# Antibody variants against Pseudomonas PilZ

The surface this antibody covers on the Pseudomonas pilus assembly protein PilZ is built from strands and loops. It includes a hydrophobic patch of proline, phenylalanine and leucine, two adjacent arginines, and acidic residues near the end of the chain.

Target sequence: MSATSVNSPAQLDYGLDTPTGRITRSAECRIGLEQVENDPFCFAIRVPAPLPEDLEQARTLVLRVEGRRLQGTVRHSERLEDDSLRLVVEPD

Starting antibody Fv: VH: QVQLQESGPGLVKPSETLSLTCTVSGFFVLGSNWHWVRQAPGKGLEWLGVILIFGNLLYNTPFTSRLTISVDTSKNQFSLKLSSVTAADTAVYYCARQKRRYFDHWGQGTLVTVSS VL: EIVLTQSPDFQSVTPKEKVTITCRASQSDNSPIHWYQQKPDQSPKLLIKHTSELHSGIPSRFSGSGSGTDFTLTINSLEAEDAATYYCQQLSGNTFTFGQGTKLEIK

Here is the predicted structure of the unmutated complex.
Amino acid sequence: MSATSVNSPAQLDYGLDTPTGRITRSAECRIGLEQVENDPFCFAIRVPAPLPEDLEQARTLVLRVEGRRLQGTVRHSERLEDDSLRLVVEPD
Amino acid sequence: QVQLQESGPGLVKPSETLSLTCTVSGFFVLGSNWHWVRQAPGKGLEWLGVILIFGNLLYNTPFTSRLTISVDTSKNQFSLKLSSVTAADTAVYYCARQKRRYFDHWGQGTLVTVSS
Amino acid sequence: EIVLTQSPDFQSVTPKEKVTITCRASQSDNSPIHWYQQKPDQSPKLLIKHTSELHSGIPSRFSGSGSGTDFTLTINSLEAEDAATYYCQQLSGNTFTFGQGTKLEIK
């Protein structure tokens, strides 16, 4: 069964660093769940604009989508041409 | 707390298929990468393969033609099948959970003996 | 493919001694090394992750270091309970590899 999904309802909990310390934010949005080319041990999510607040600065992520709970560390993120954000996550 | 438990027959005849199941508790089986590792008596650890979050499989090269790993989400289990076994496949078999690039949880191991 | 070679294969040790175990990778791709302890008839237990990070609940007498192809596990003041076999492990490319193991015994 493939875990790849397109435009699925998801809940994101993400951690980020601010000048006053580490915080966690939560958002509900639709996402695409994607494989990472050349790194089968990671996964990626694509989040369409408008983006949840501060998602581009996320360092950690807990993702609930289609009954799955995926958790990990954000390796990098990239704003795409359509203004969506792609986050590459190394699973915990 | 994540726990892993191997189960299956302890004795398998040569040329038959070795079949083991790992029951996962405390974590949803589709949320991580799951591995099989074995250890022949008196020998070191040998990585066999992994089923990844997306359901795709990677095997250690010597096992590519004989090894199958599968998942049963309804029972929260993943399984190993190793075909055409010989005495060289006698080992303790461990299931393990991947965290980042290492194994943070291991089953207790189950001895499988290949003997007529 | 990467081969991890540990030294020594076996060492008889006295409590309170400092013990060093080495793990050498046949080539480097800048991947870290992880260390496991295995006592007789038990599953491996994670000791050191990411070359030098102590895993939760592991005594501070254990430490890890290294880079490139040469890595070490150090037990600063050996305790009797540390008698075990120790394995290094690396993920390189798509392959998980273990060293052959180092067995420590108490004199």

All structures and binding outcomes here are computed predictions, not measurements. Residues are numbered sequentially along each chain, not by an antibody convention. Each variant is made from the best design so far, and its mutations carry forward only where stated.

Variant 1. If heavy-chain Arg100 to Ala is tested, it should come out level with the starting design, which stays in place. This CDR-H3 residue gives up its contact with target Glu90 but keeps a backbone-to-backbone hydrogen bond with target Pro91. That bond needs no long side chain, which may explain the tolerance.

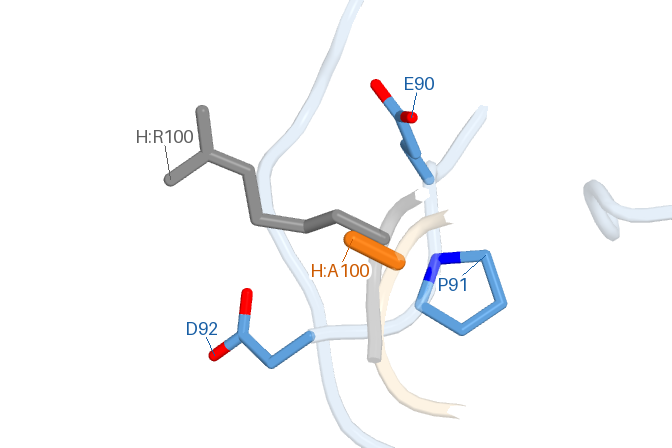
Heavy-chain Arg100 to Ala beside target Glu90, Pro91 and Asp92, with the old side chain gray, the new one orange and target residues blue. Each close-up shows one of several predicted models, with close polar atoms joined by dashes; a bond that most other predictions lack is treated as absent in the text.

Variant 2. Where heavy-chain Gly31 to Asp is made, predicted affinity climbs sharply. In CDR-H1, glycine only grazes target Arg69 and Leu70, whereas aspartate rests against target Arg68 and Arg69 and hydrogen-bonds to the latter's backbone. A short acidic side chain plausibly suits this basic stretch. Heavy-chain Gln98 also reaches target Phe41, though the backbone bond to target Pro91 is lost. The mutation carries forward.

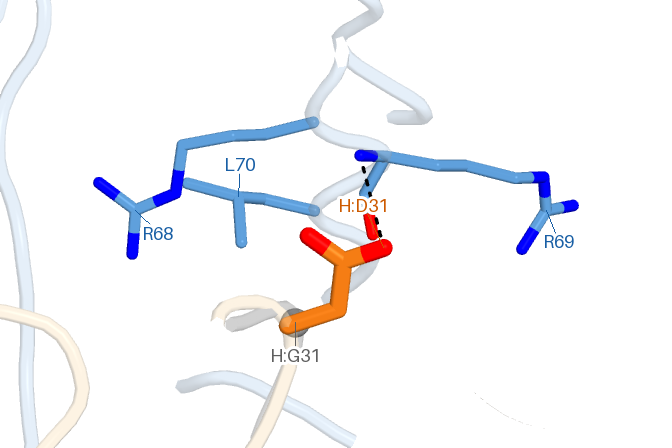
Heavy-chain Gly31 to Asp beside target Arg68, Arg69 and Leu70.

Variant 3. With heavy-chain Leu52 to Tyr, heavy-chain Arg100 to Leu and light-chain Leu91 to Ile installed, the antibody is expected to be an inferior binder. The tyrosine in CDR-H2 still meets target Pro40 and Phe41, and the isoleucine in CDR-L3 still meets that phenylalanine. Leucine, however, cannot keep the salt bridge that heavy-chain Arg100 now makes with target Asp92. That loss may contribute, but the three effects cannot be separated.

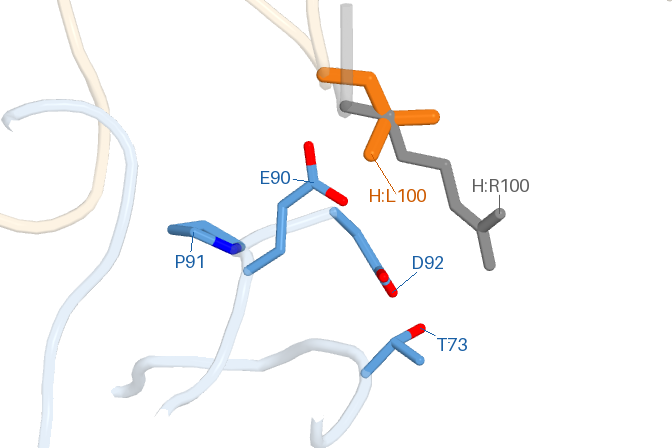
Heavy-chain Arg100 to Leu beside target Thr73, Glu90, Pro91 and Asp92.

Variant 4. Following heavy-chain Phe54 to Leu, modelled binding is enhanced. This CDR-H2 residue keeps its contacts with target Ala3, Leu33, Gln35 and Phe43, releasing only Glu34. Heavy-chain Asn56 gains a hydrogen bond to target Gln35, and heavy-chain Asp31 reaches target Leu70. A smaller side chain that remains hydrophobic may let the loop settle more comfortably. This becomes the best design so far.

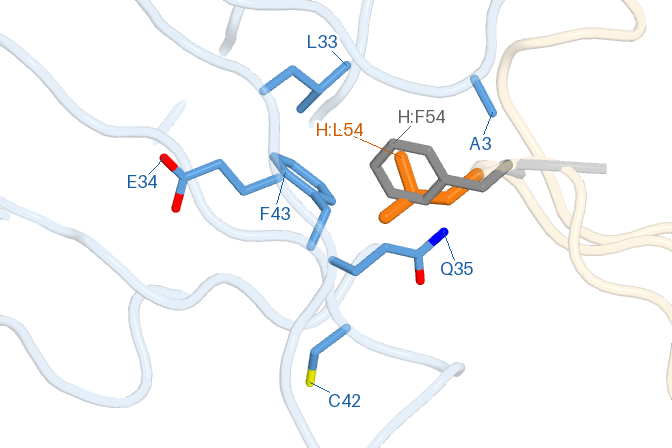
Heavy-chain Phe54 to Leu among target Ala3, Leu33, Glu34, Gln35 and Phe43.

Variant 5. If heavy-chain Asp31 to Trp is tested, it should fall far behind the best design so far. Tryptophan still touches target Arg69 but loses the hydrogen bond to its backbone and the contacts with target Arg68 and Leu70. The backbone hydrogen bond linking heavy-chain Leu30 with target Arg68 goes too, suggesting that the bulky, uncharged ring unseats its neighbour.

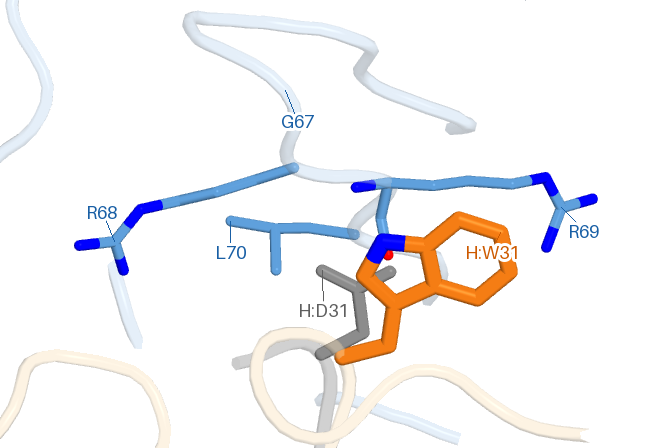
Heavy-chain Asp31 to Trp beside target Gly67, Arg68, Arg69 and Leu70.

Variant 6. Where heavy-chain Leu58 to Val is made, computed affinity is preserved. This CDR-H2 residue trades target Phe41 for Pro40, while heavy-chain Val50 picks up the phenylalanine. The hydrophobic patch stays covered, which probably evens out the exchange. Leucine is retained.

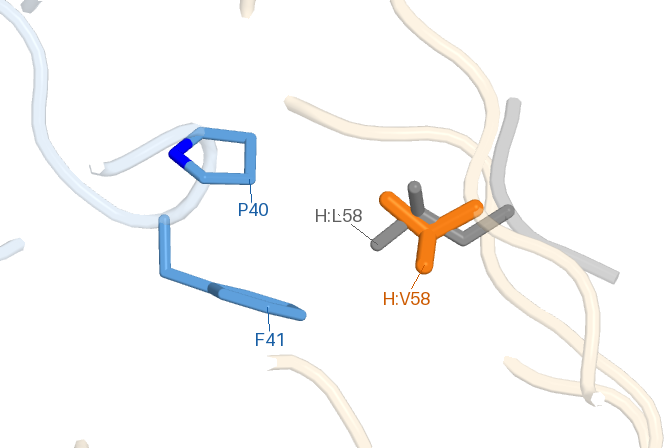
Heavy-chain Leu58 to Val beside target Pro40 and Phe41.

Variant 7. With heavy-chain Leu30 to Tyr, Asp31 to Asn and Leu54 to Ser installed, the antibody is predicted to bind more weakly. Both CDR-H1 replacements keep their predecessors' contacts. Serine holds only target Gln35, letting go of Ala3, Leu33 and Phe43. Lost hydrophobic contact is a plausible cause, although removing the negative charge beside the target's arginines could also matter.

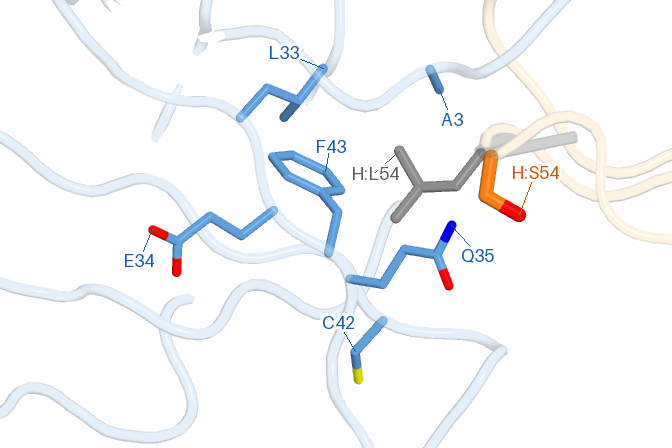
Heavy-chain Leu54 to Ser among target Ala3, Leu33, Gln35 and Phe43.

Variant 8. Following heavy-chain Asp31 to Phe, Leu57 to Thr and Arg100 to Lys, predicted binding is greatly reduced. With phenylalanine, as with tryptophan, CDR-H1 loses its hydrogen bonds to target Arg68 and Arg69. Heavy-chain position 57, in CDR-H2, makes no lasting target contact in either form. Lysine keeps the salt bridge to target Asp92, adds one to Glu90 and hydrogen-bonds to Thr73, but approaches the target's like-charged Arg75. The resemblance to variant 5 implicates phenylalanine without isolating it.

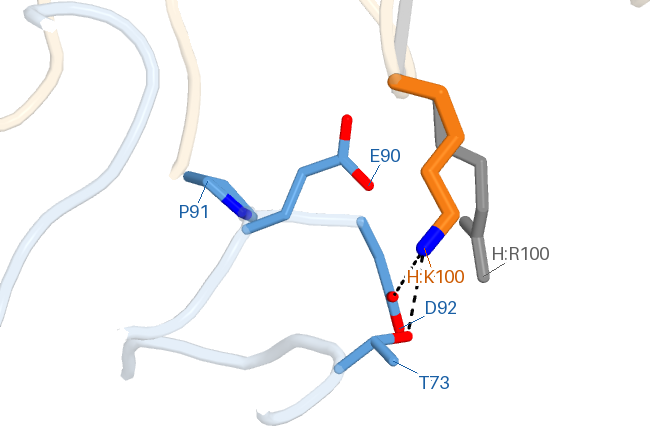
Heavy-chain Arg100 to Lys beside target Thr73, Glu90, Pro91 and Asp92.

Variant 9. If heavy-chain Leu30 to Glu is tested, it should come out behind the best design so far. The backbone hydrogen bond with target Arg68 survives, but glutamate touches target Met1 instead of lying against the arginine. Arginine has a hydrocarbon stem as well as a charged tip, and leucine may suit that stem better. A nearby opposite charge does not guarantee a salt bridge.

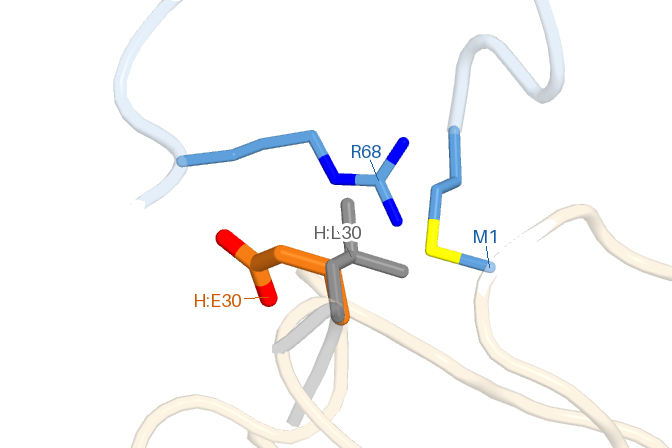
Heavy-chain Leu30 to Glu beside target Met1 and Arg68.

Variant 10. Where heavy-chain Asn56 to Asp, heavy-chain Leu58 to Phe and light-chain Phe96 to Trp are made, expected affinity drops. Aspartate keeps the hydrogen bond to target Gln35, the new phenylalanine meets target Pro40 instead of Phe41, and the CDR-L3 tryptophan stays on target Phe41. Elsewhere, light-chain Asn94 leaves target Pro40, while heavy-chain Arg101 gains a salt bridge with target Asp39. These mixed changes offer no clear explanation.

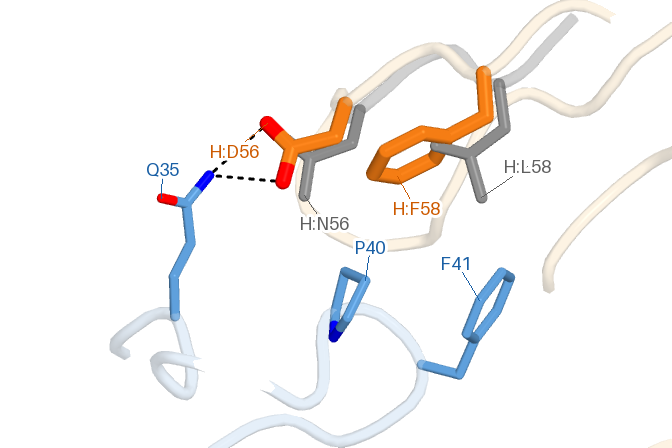
Heavy-chain Asn56 to Asp and Leu58 to Phe beside target Gln35, Pro40 and Phe41.

Variant 11. With heavy-chain Leu52 to Val, Lys99 to Asn and Arg100 to Lys installed, the antibody is predicted to be a superior binder. Valine keeps target Pro40 and Phe41, and the CDR-H3 asparagine keeps target Asp92. The new lysine preserves the salt bridge to target Asp92, adding contact with Glu90 and a backbone bond with Pro91. Heavy-chain Asn33 gains a hydrogen bond to the backbone of target Phe41, and heavy-chain Ile53 reaches target Phe43. Smaller side chains may allow a closer fit, but the credit belongs to the set. All three carry forward.

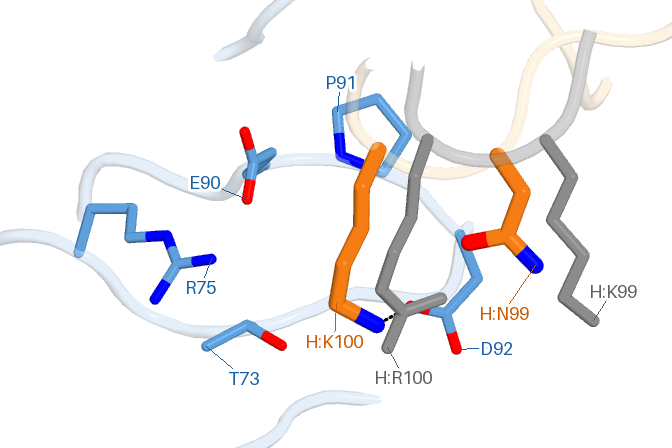
Heavy-chain Arg100 to Lys and Lys99 to Asn beside target Thr73, Arg75, Glu90, Pro91 and Asp92.

Variant 12. Following heavy-chain Asn33 to Trp, computed binding is greatly reduced. This CDR-H1 residue exchanges its hydrogen bond to the backbone of target Phe41 for contact with target Phe41 and Pro91. Heavy-chain Ile53 and Leu54 both lose target Phe43, and heavy-chain Arg97 loses its hydrogen bond to target Asp92. The large ring appears to act as a wedge, making its own contacts while prying others apart.

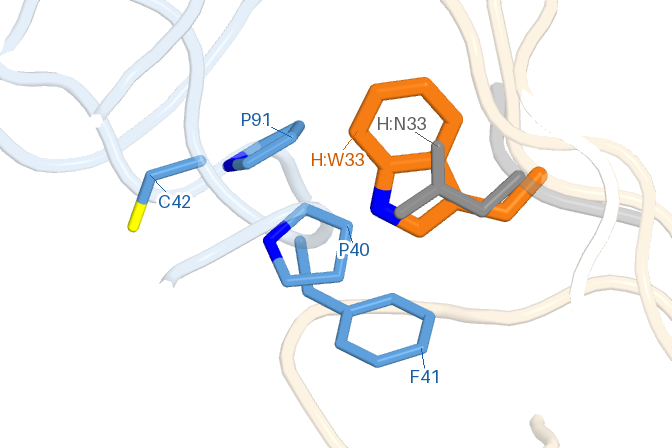
Heavy-chain Asn33 to Trp beside target Pro40, Phe41, Cys42 and Pro91.

Variant 13. If heavy-chain Val52 to Tyr, heavy-chain Leu54 to Gln and light-chain Asn94 to Ile are tested together, they should finish far behind the best design so far. Tyrosine and isoleucine both keep target Pro40 and Phe41. Glutamine hydrogen-bonds to the backbone of target Glu34 but abandons Ala3, Leu33 and Phe43. Heavy-chain Ile53, Asn56 and Leu58 also lose contacts. Added bulk and polarity may together displace CDR-H2, though no single mutation can be blamed.

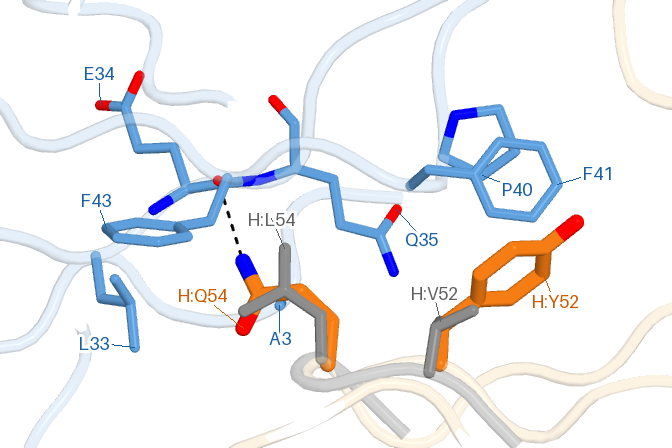
Heavy-chain Leu54 to Gln and Val52 to Tyr among target Leu33, Glu34, Gln35, Pro40, Phe41 and Phe43.

Variant 14. Where heavy-chain Arg97 to Phe is made, modelled affinity holds about steady. In CDR-H3, a hydrogen bond to the backbone of target Asp92 gives way to simple contact with that residue, and heavy-chain Leu58 regains target Phe41. The gains may offset the loss, and arginine stays.

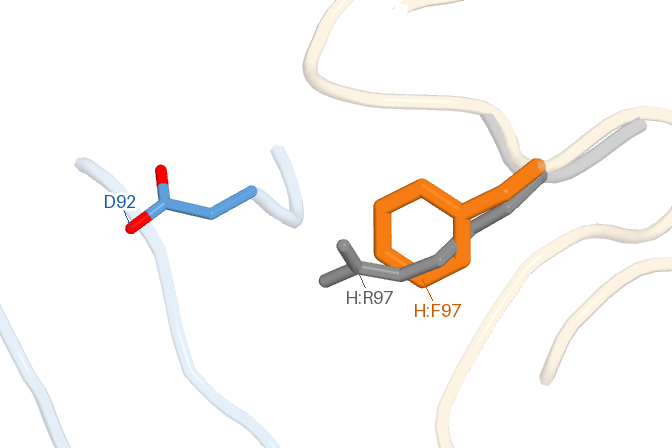
Heavy-chain Arg97 to Phe beside target Asp92.

Variant 15. With light-chain Asn94 to Thr installed, the antibody is expected to be an equivalent binder. Both small polar side chains sit in CDR-L3 against target Pro40 and Phe41, so the swap probably changes little. Asparagine is retained.

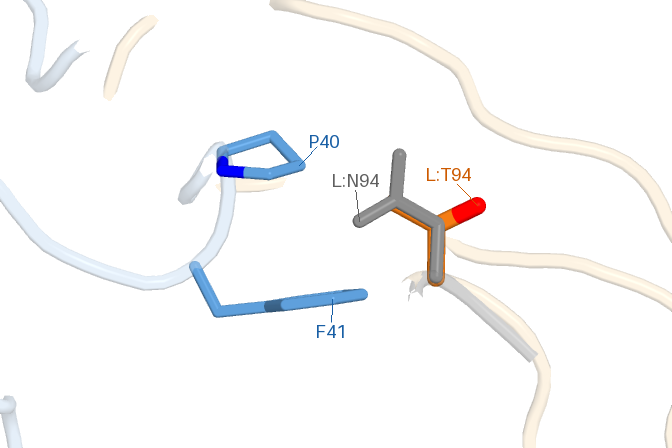
Light-chain Asn94 to Thr beside target Pro40 and Phe41.

The best design overall is variant 11, predicted to bind far better than the start, with a confidently modelled interface. It carries heavy-chain Gly31 to Asp, Leu52 to Val, Phe54 to Leu, Lys99 to Asn and Arg100 to Lys.

Final sequence: VH: QVQLQESGPGLVKPSETLSLTCTVSGFFVLDSNWHWVRQAPGKGLEWLGVIVILGNLLYNTPFTSRLTISVDTSKNQFSLKLSSVTAADTAVYYCARQNKRYFDHWGQGTLVTVSS VL: EIVLTQSPDFQSVTPKEKVTITCRASQSDNSPIHWYQQKPDQSPKLLIKHTSELHSGIPSRFSGSGSGTDFTLTINSLEAEDAATYYCQQLSGNTFTFGQGTKLEIK

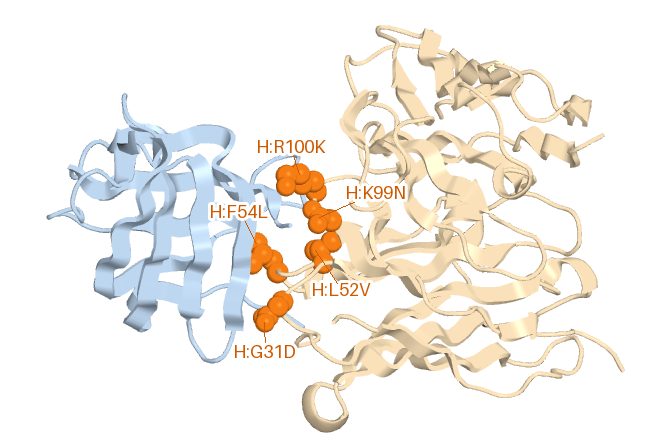
The whole final complex, with the target pale blue, the binder pale orange and side chains that differ from the start as orange spheres.

Against target Arg68 and Arg69, the predictions favor a short hydrogen-bonding side chain, aspartate, at heavy-chain 31, with leucine preferred to glutamate at heavy-chain 30. Near target Leu33 and Phe43, they favor a medium hydrophobic residue at heavy-chain 54. Target Pro40 and Phe41 are covered largely by nonpolar residues, heavy-chain Val52 and Leu58 and light-chain Leu91 and Phe96, while the compact heavy-chain Asn33 bonds to the backbone. Basic heavy-chain Lys100 and Arg101 meet the acidic target Asp39, Glu90 and Asp92, although alanine is tolerated at heavy-chain 100 in the starting design. Heavy-chain 58 and 97 and light-chain 94 also allow some variation.

The predictions argue most strongly against large aromatic rings at heavy-chain 31 and 33. Polar residues at heavy-chain 54 and tyrosine at heavy-chain 52 also look unfavorable, though that evidence comes only from combined mutations.